# Nanobody design against a DUF1805 domain-containing protein

The site on this DUF1805 domain-containing protein from Bacillota poses a problem of mixed chemistry. Lysines and acidic residues lie close together on its helices and loops, interspersed with hydrophobic side chains and exposed backbone. A binder has to cover the nonpolar surface while leaving each polar group with either a partner or access to water.

Target sequence: MVEVKSITVGQYHFAGIYINLPQYPIHFIISTHTILAQDNFSMDYFERLDRPVAVLLCRYTFGFAGILDSEIMSMNHIAKEKGVTIGMKAKDAVILCEEGKDQTI

Starting binder, a 119-residue nanobody (VHH): QVQLVESGGGLVQAGGSLRLSCAASGSIPRVRQEGWYRQAPGKQRELVATILSNGYIIYADSVKGRFTISRDNAKNTVYLQMNSLKPEDTAVYYCRHIFAYSRGWRPYWGQGTQVTVSS

Computed backbone of the complex, before any changes:
């Protein structure tokens, strides 16, 4: 029903979450700073709450690899400020959203 | 304040090369991203290439293998070497840097430089 796995994109680590709803499987790729979801969710909801996390929506496709190769359809203001643009590959977008946490200093 | 100035655009025939430069001047804060975007007539501005603060480089799929982004830290200048140019590369190219400030990250854009690739 629910699977969680580690996903590495570039040098950044994410959790992949798979929820096997009957006929409507759901995927997320997340970190503490980034949510990559699919276009079965509404960006209006995330923007209304305006929490301090980058949110990205891509076109629905099956599997984590397919999601990372898909294109971003919408994003919240945090992701936009980090350089994400519509049509960007999701794998590139999640990297941009993770860049900005200083590890030391 | 930071100013970004692009140079190196122009008219070139298909298969040719151009090198764009983006010089940063002023009081330069901590850099998070240094990159290039482009906008063709009637299209939205899109990423071409960017260097992240940790040295990771992202290229748009349409330019991989043809374009190379690089940085000269001594000159505070970022370059875009564009080889094997195609008519679909015709656009205004914008330098965009993202700097870290105490209250967050802020993007800065250059004025843009025209690149025209003739068939």
């Amino acid at each position: 029903m629910v699977e969680v796995k580690s996903i590495t994109v570039g040098q950044y680590h994410f959790a992949g979450i798979y929820i096997n709803l009957p006929q409507y499987p759901i995927h997320f790729i997340i970190s503490t700073h980034t949510i990559l979801a699919q276009d079965n969710f509404s960006m209006d909801y995330f923007e209304r709450l305006d929490r301090p996390v980058a949110v990205l929506l891509c076109r629905y496709t099956f599997g984590f690899a397919g999601i990372l190769d898909s294109e971003i359809m919408s994003m919240n203001h945090i992701a936009k400020e980090k350089g994400v643009t519509i049509g960007m590959k999701a794998k590139d977008a999640v990297i941009l959203c993770e860049e900005g946490k200083d590890q030391t200093i | 304040q930071v100013q970004l100035v692009e140079s190196g655009g122009g008219l070139v025939q298909a298969g040719g090369s151009l090198r764009l430069s983006c010089a940063a001047s002023g009081s330069i804060p901590r850099v998070r991203q240094e990159g290039w975007y482009r906008q063709a007539p009637g299209k939205q501005r899109e990423l071409v290439a960017t260097i992240l603060s940790n040295g990771y480089i992202i290229y748009a799929d349409s330019v991989k293998g043809r374009f190379t982004i690089s940085r000269d830290n001594a000159k505070n200048t970022v370059y875009l070497q564009m080889n094997s140019l195609k008519p679909e590369d015709t656009a205004v190219y914008y330098c965009r840097h993202i700097f870290a400030y105490s209250r967050g990250w802020r993007p800065y854009w250059g004025q843009g430089t025209q690149v025209t690739v003739s068939s």

No experimental measurements are involved, so every structure and binding effect described here is a computational prediction. Numbering is sequential along each chain and follows no antibody scheme. Each step mutates the parent sequence, meaning the best design so far, and is compared with it.

In the starting model, the binder's CDR1 forms a salt bridge from Arg32 to target Glu99 and a hydrogen bond from Gln33 to the backbone of target Lys82. In CDR2, Leu52 and Ser53 meet target Glu99, Asn54 hydrogen-bonds to target Tyr12, and Tyr56 and Ile58 cover the target helix bearing Asp92, Ile95 and Leu96. In CDR3, Ile98 and Trp105 lie against target Lys82, with Trp105 also reaching target Glu99 and Gly100. The framework contributes too: Tyr37 hydrogen-bonds to the backbone of target Gly83, Leu47 rests on target Met88, and Lys64 sits near the like charge of target Lys91.

Step 1. Arg30 to Ser together with Gln33 to Ser, compared with the parent sequence, is predicted to reduce affinity sharply. Both positions are in the binder's CDR1, where Arg30 has no stable target contact and Gln33 bonds to the backbone of target Lys82. The mutant cannot be placed reliably on the target. Losing the glutamine's reach is a plausible cause, but this step does not separate the two mutations. Neither is kept.

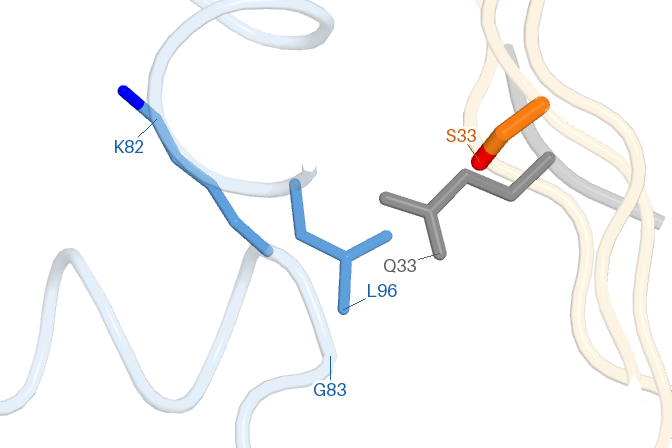
Gln33 to Ser near target Lys82, Gly83 and Leu96, with the old side chain gray, the new one orange and target residues blue. The close-ups each come from a single predicted structure, whose polar contacts are dashed; some don't hold up in repeat predictions, and the text doesn't count them.

Step 2. Under Gln33 to Ile and Tyr56 to Ile, predicted affinity moves steeply downward. Isoleucine has no side-chain group that can replace the hydrogen bond from Gln33 to target Lys82. In CDR2, it also replaces the broad ring that Tyr56 lays against target Ile95 with a shorter, branched shape. The binding mode becomes uncertain, and either change could be responsible. The parent sequence stays as it is.

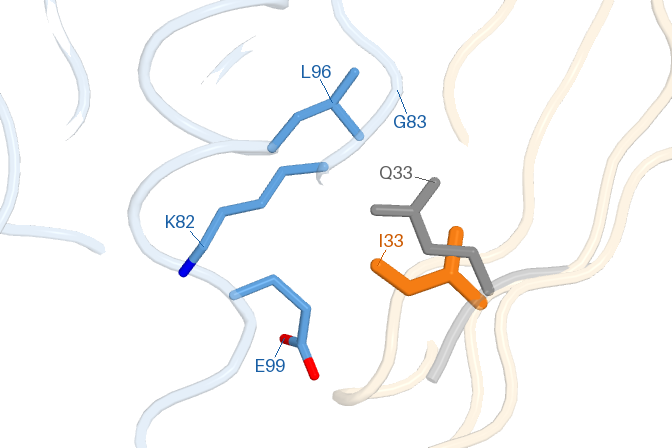
Gln33 to Ile, with the variant laid onto the earlier design's pose, near target Lys82, Gly83, Leu96 and Glu99.

Step 3. Gln33 to Ser on its own is classified by the prediction as affinity-reducing. The parent's bond to the backbone of target Lys82 gives way to a model with no dependable placement. Serine can form hydrogen bonds but is much shorter than glutamine. With the isoleucine result, this suggests that the position needs both length and a polar tip. Gln33 is retained.

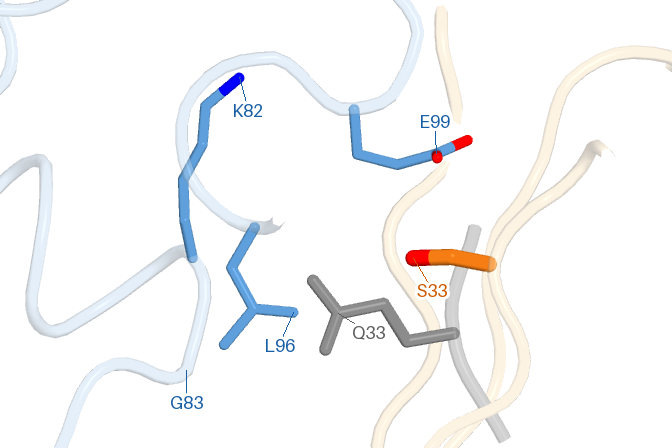
Gln33 to Ser near target Lys82, Gly83, Leu96 and Glu99.

Step 4. Ile98 to Leu renders the binder more potent at binding the target in the prediction. In CDR3, Ile98 lies against target Lys82, whereas Leu98 only grazes target Glu81 and Lys82. The binder's Arg96 gains a hydrogen bond to the backbone of target Glu81. Meanwhile the Arg32 salt bridge to target Glu99 disappears, as do the contacts of Gln33 and Trp105 with target Lys82. Moving the side-chain branch away from the backbone may let the loop settle differently, although the contacts alone do not explain the net gain. Leu98 joins the parent sequence.

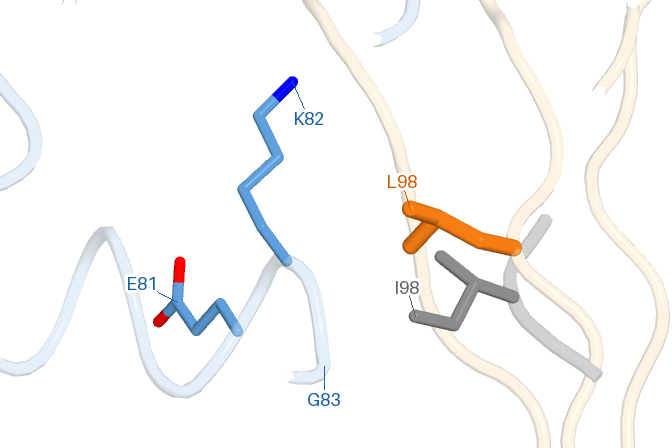
Ile98 to Leu near target Glu81, Lys82 and Gly83.

Step 5. If Leu52 to Phe and Tyr101 to Thr are applied, binding is expected to go down substantially. The binder's Leu52 in CDR2 sits against target Glu99, while its Tyr101 in CDR3 has no lasting target contact. The mutant has no well-defined position on the target. A phenyl ring might crowd the space around Glu99, or the tyrosine might support the shape of CDR3, and the pair leaves both possibilities open. Both mutations are dropped.

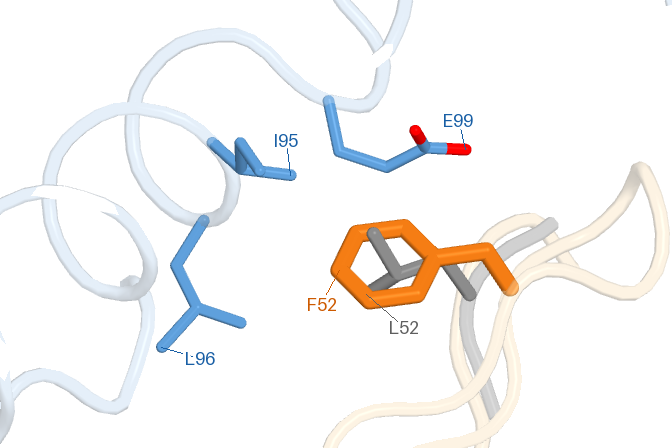
Leu52 to Phe near target Ile95, Leu96 and Glu99.

Step 6. With Ser102 to Thr, the binder is predicted to hold the target about as tightly as the parent sequence does. Neither residue makes a steady target contact from this CDR3 position. Threonine keeps the hydroxyl and adds a methyl group that apparently has nothing to engage. Ser102 stays.

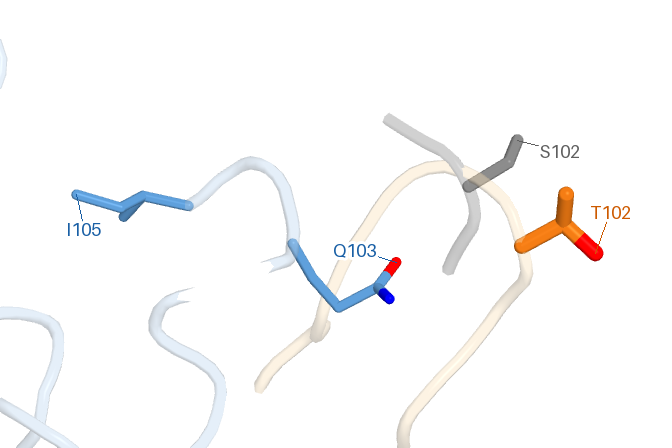
Ser102 to Thr with target Gln103 and Ile105.

Step 7. Arg96 to Ile is predicted to reduce affinity greatly relative to the parent sequence. The binder's Arg96, at the base of CDR3, hydrogen-bonds to the backbone of target Glu81, and without it the complex cannot be modelled with confidence. Arginine's long, flexible chain carries donors well suited to an exposed carbonyl. Isoleucine has neither the reach nor the donors, which probably accounts for the loss. The mutation is discarded.

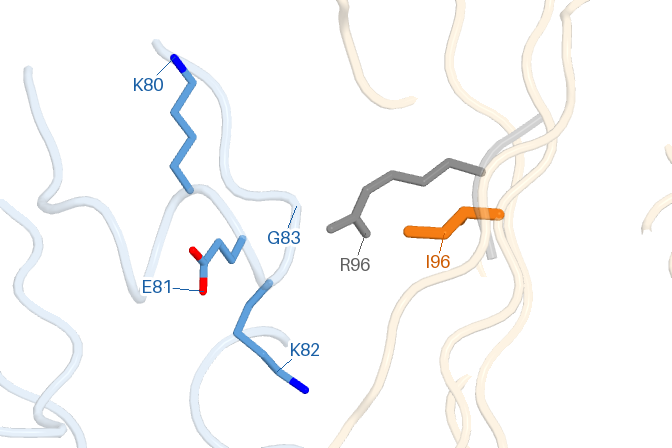
Arg96 to Ile near target Lys80, Glu81, Lys82 and Gly83.

Step 8. Under Arg103 to Leu, computed affinity hardly moves. The binder's Arg103 in CDR3 has no steady partner, and leucine only brushes Ile105 at the target's C-terminus. Elsewhere, binder Tyr56 picks up a contact with target Gly10. These peripheral contacts seem to add little, and the parent sequence keeps Arg103.

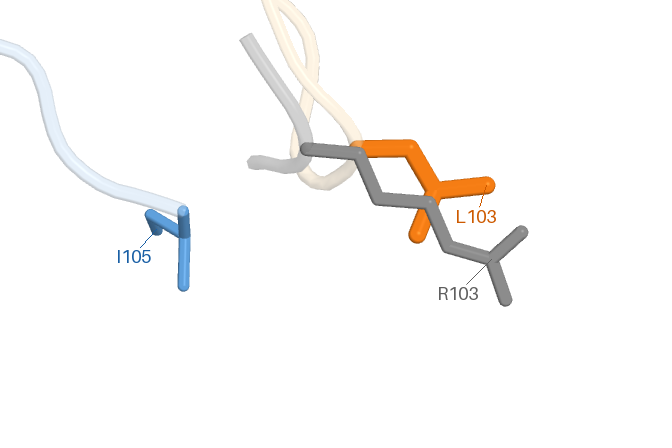
Arg103 to Leu with target Ile105.

Step 9. For Thr50 to Asp, the predicted classification is strongly affinity-reducing. The binder's Thr50 in CDR2 makes light contact with target Leu96, while the aspartate variant finds no reliable binding mode. A carboxylate beside a leucine would give up water without gaining a partner, so buried charge is a likely explanation. Even a marginal contact can restrict which chemistry fits. Thr50 is retained.

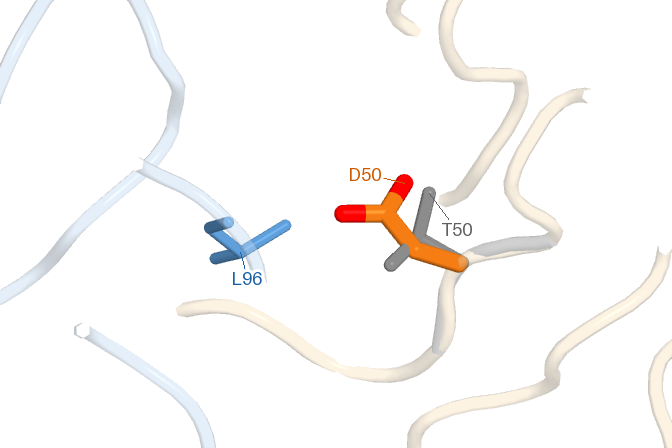
Thr50 to Asp, with the variant laid onto the earlier design's pose, near target Leu96.

Step 10. Arg30 to Ser combined with Glu34 to Met makes the binder more potent in the prediction. Neither CDR1 position holds a steady target contact before or after, but the residues between them gain contacts. Binder Arg32 recovers its salt bridge to target Glu99 and also bonds to that residue's backbone, while Gln33 regains the backbone of target Lys82. The effect is probably indirect, through the shape or charge of the loop, and cannot be assigned to either mutation alone. Both enter the parent sequence, so Ser30, which was also present in step 1, is tolerated in this setting.

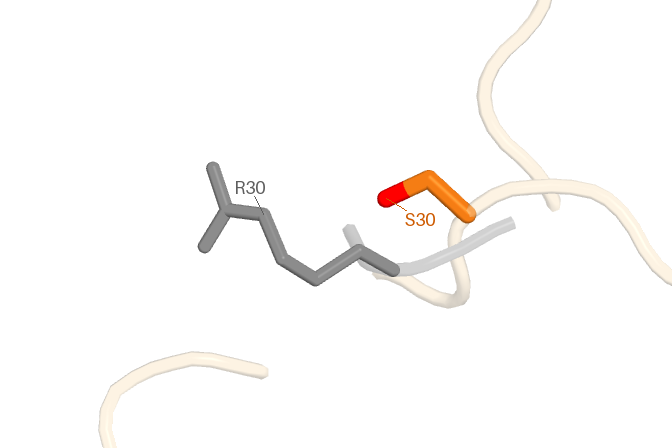
Arg30 to Ser, with the old binder laid onto the new pose and no target residue close enough to be drawn.

Step 11. If Arg103 to Gln is applied, binding is expected to stay essentially flat. In the current parent, the binder's Arg103 skims target Thr104 and Ile105, while glutamine makes no steady contact. Neither the positive charge nor this light touch on the target's tail appears to matter much. The mutation is not carried forward.

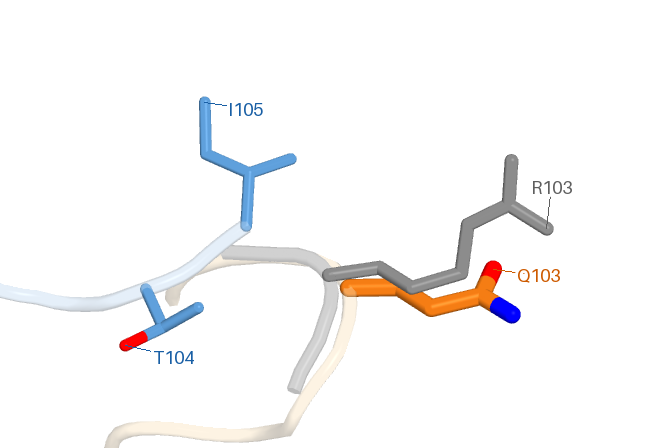
Arg103 to Gln with target Thr104 and Ile105.

Step 12. With Tyr56 to His, the modelled binder binds much like the parent sequence. Both rings lie against target Ile95 from CDR2. A smaller, more polar aromatic seems able to supply the same flat surface, which suggests that the tyrosine hydroxyl is dispensable. With no gain, Tyr56 stays.

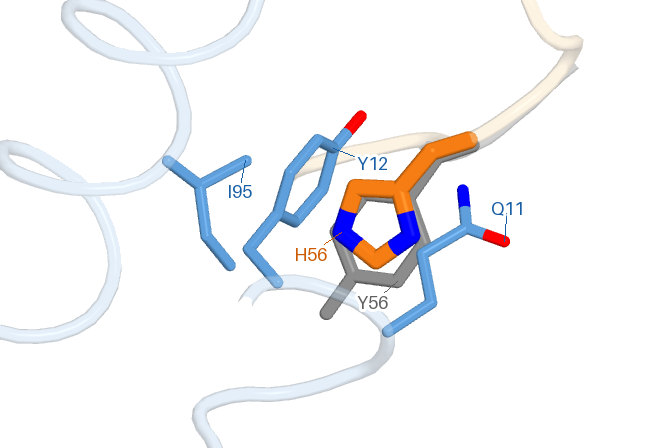
Tyr56 to His near target Gln11, Tyr12 and Ile95.

Step 13. Trp105 to Glu, compared with the parent sequence, is predicted to enhance affinity. The binder's Trp105 in CDR3 rests on target Ile78 and Lys82. Glutamate gives up Ile78 but stays against Lys82 and adds a salt bridge to it. Binder Leu98 now also lies against that lysine, while Arg32 trades its polar bonds with target Glu99 for contact with target Gly100. Lysine offers a nonpolar stem and a charged tip, and satisfying both is the likely source of the gain. Glu105 joins the parent sequence.

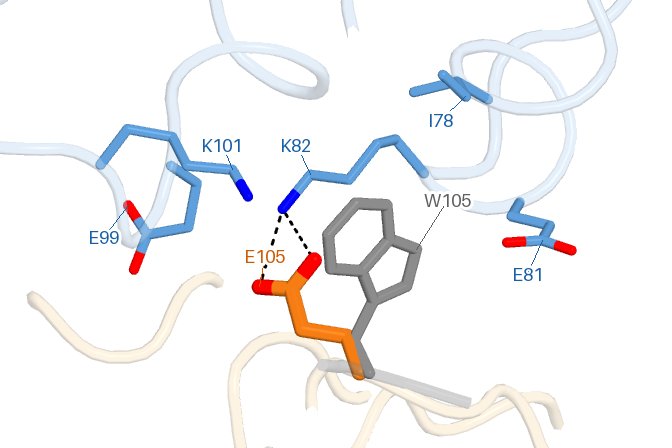
Trp105 to Glu near target Ile78, Glu81, Lys82, Glu99 and Lys101.

Step 14. Under Leu98 to Val, predicted affinity moves downward. The binder's Leu98 lies along target Lys82, whereas valine makes no steady target contact. Valine is shorter and branches next to the backbone, as the original isoleucine does. Since both fare worse than leucine, shape and reach appear to matter beyond hydrophobicity alone. Leu98 is kept.

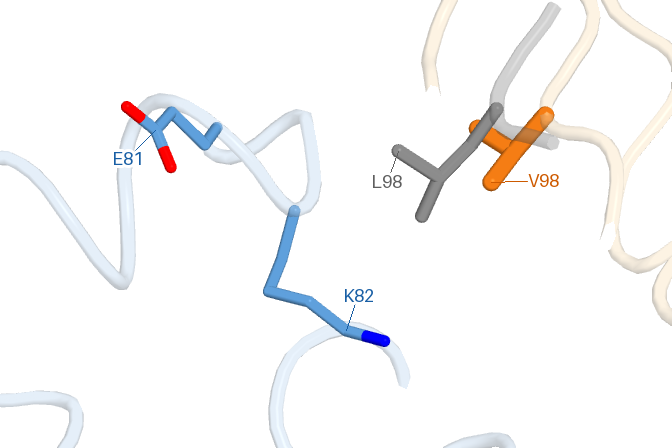
Leu98 to Val near target Glu81 and Lys82.

Step 15. Arg103 to Tyr is classified as affinity-neutral by the prediction. Neither side chain holds a target contact in this comparison, and binder Ile58 loses its contact with target Ile95 at no evident cost. Aliphatic, polar and aromatic replacements all give similar results at binder position 103, as expected for a residue that mostly faces solvent. The parent sequence is unchanged.

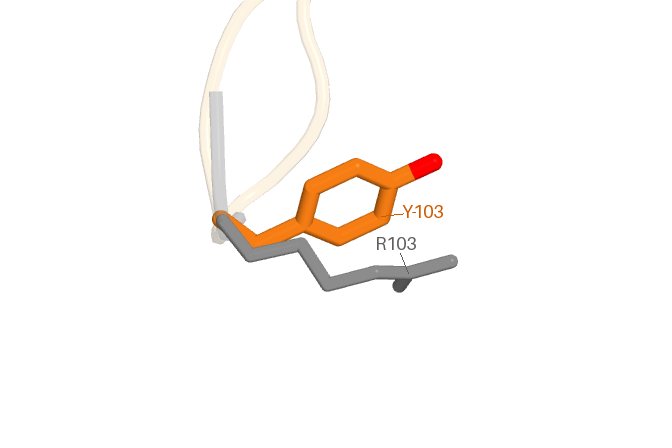
Arg103 to Tyr, with no target residue close enough to be drawn.

Step 16. Arg96 to Leu leaves the binder less potent in the prediction. The hydrogen bond to the backbone of target Glu81 is replaced by a glancing contact with target Gly83. The penalty is milder than that of isoleucine in step 7, though the parent sequences differ. Both results suggest that a hydrophobic side chain cannot stand in for the arginine's hydrogen bond. Arg96 stays.

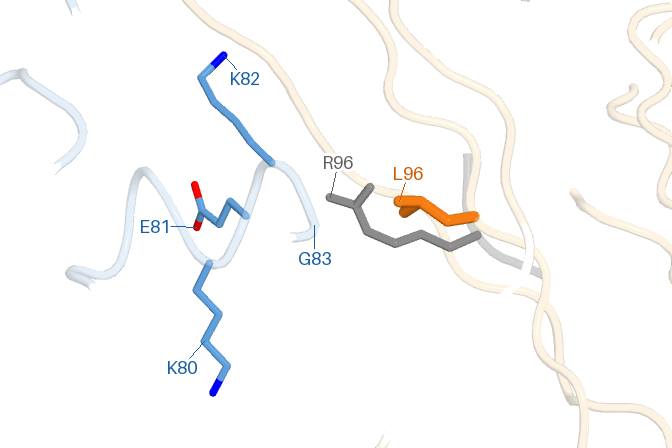
Arg96 to Leu near target Lys80, Glu81, Lys82 and Gly83.

Step 17. If Met34 to Glu and Leu98 to Asp are applied, binding is expected to go down steeply. Binder position 34 returns to its original residue and still has no steady target contact. Asp98 only grazes target Glu81 and Lys82, where leucine lay firmly against the lysine. The binder also loses the salt bridge from Glu105 to target Lys82 and the contact of Ile58 with target Ile95. Aspartate may remove nonpolar cover while repelling target Glu81 and binder Glu105, but the reversion at position 34 could contribute as well. Neither mutation is kept.

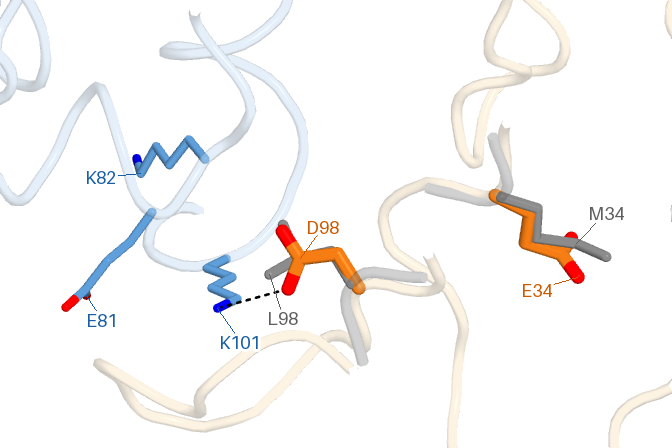
Leu98 to Asp and Met34 to Glu, with target Glu81, Lys82 and Lys101.

The best design overall is the one from step 13, which carries Arg30 to Ser, Glu34 to Met, Ile98 to Leu and Trp105 to Glu. It is predicted to bind far better than the starting nanobody, and its interface is modelled with confidence.

Final sequence: QVQLVESGGGLVQAGGSLRLSCAASGSIPSVRQMGWYRQAPGKQRELVATILSNGYIIYADSVKGRFTISRDNAKNTVYLQMNSLKPEDTAVYYCRHLFAYSRGERPYWGQGTQVTVSS

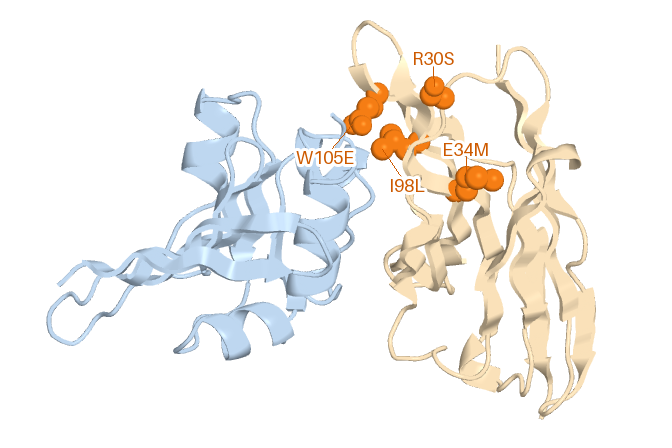
The whole final complex, with the target pale blue, the binder pale orange and the side chains that differ from the start as orange spheres.

The predictions favor a binder organized around target Lys82 and the backbone beside it. Leucine at binder position 98 covers the lysine's stem, and glutamate at 105 pairs with its charge. Long hydrogen-bonding side chains, Gln33 and Arg96, reach the backbone of target Lys82 and Glu81 respectively. On the helix bearing target Ile95 and Leu96, either tyrosine or histidine serves at binder position 56, alongside Ile58. Ser30 and Met34 are favored as a pair, while position 103 is permissive and 102 accepts threonine.

Other contacts in the final model are not tested individually. Binder Arg32, Leu52 and Ser53 surround target Glu99, and Asn54 bonds to target Tyr12. The framework residues Tyr37, Gln44 and Leu47 follow the target loop from Gly83 to Met88, and binder Asp61 forms a salt bridge with target Lys89.

The predictions disfavor a short side chain at binder position 33, aliphatic replacements for Arg96, valine or isoleucine at 98, and aspartate at 50, next to target Leu96. Isoleucine at 33 and 56, phenylalanine at 52 and aspartate at 98 are also suspect, although each appears only alongside another mutation.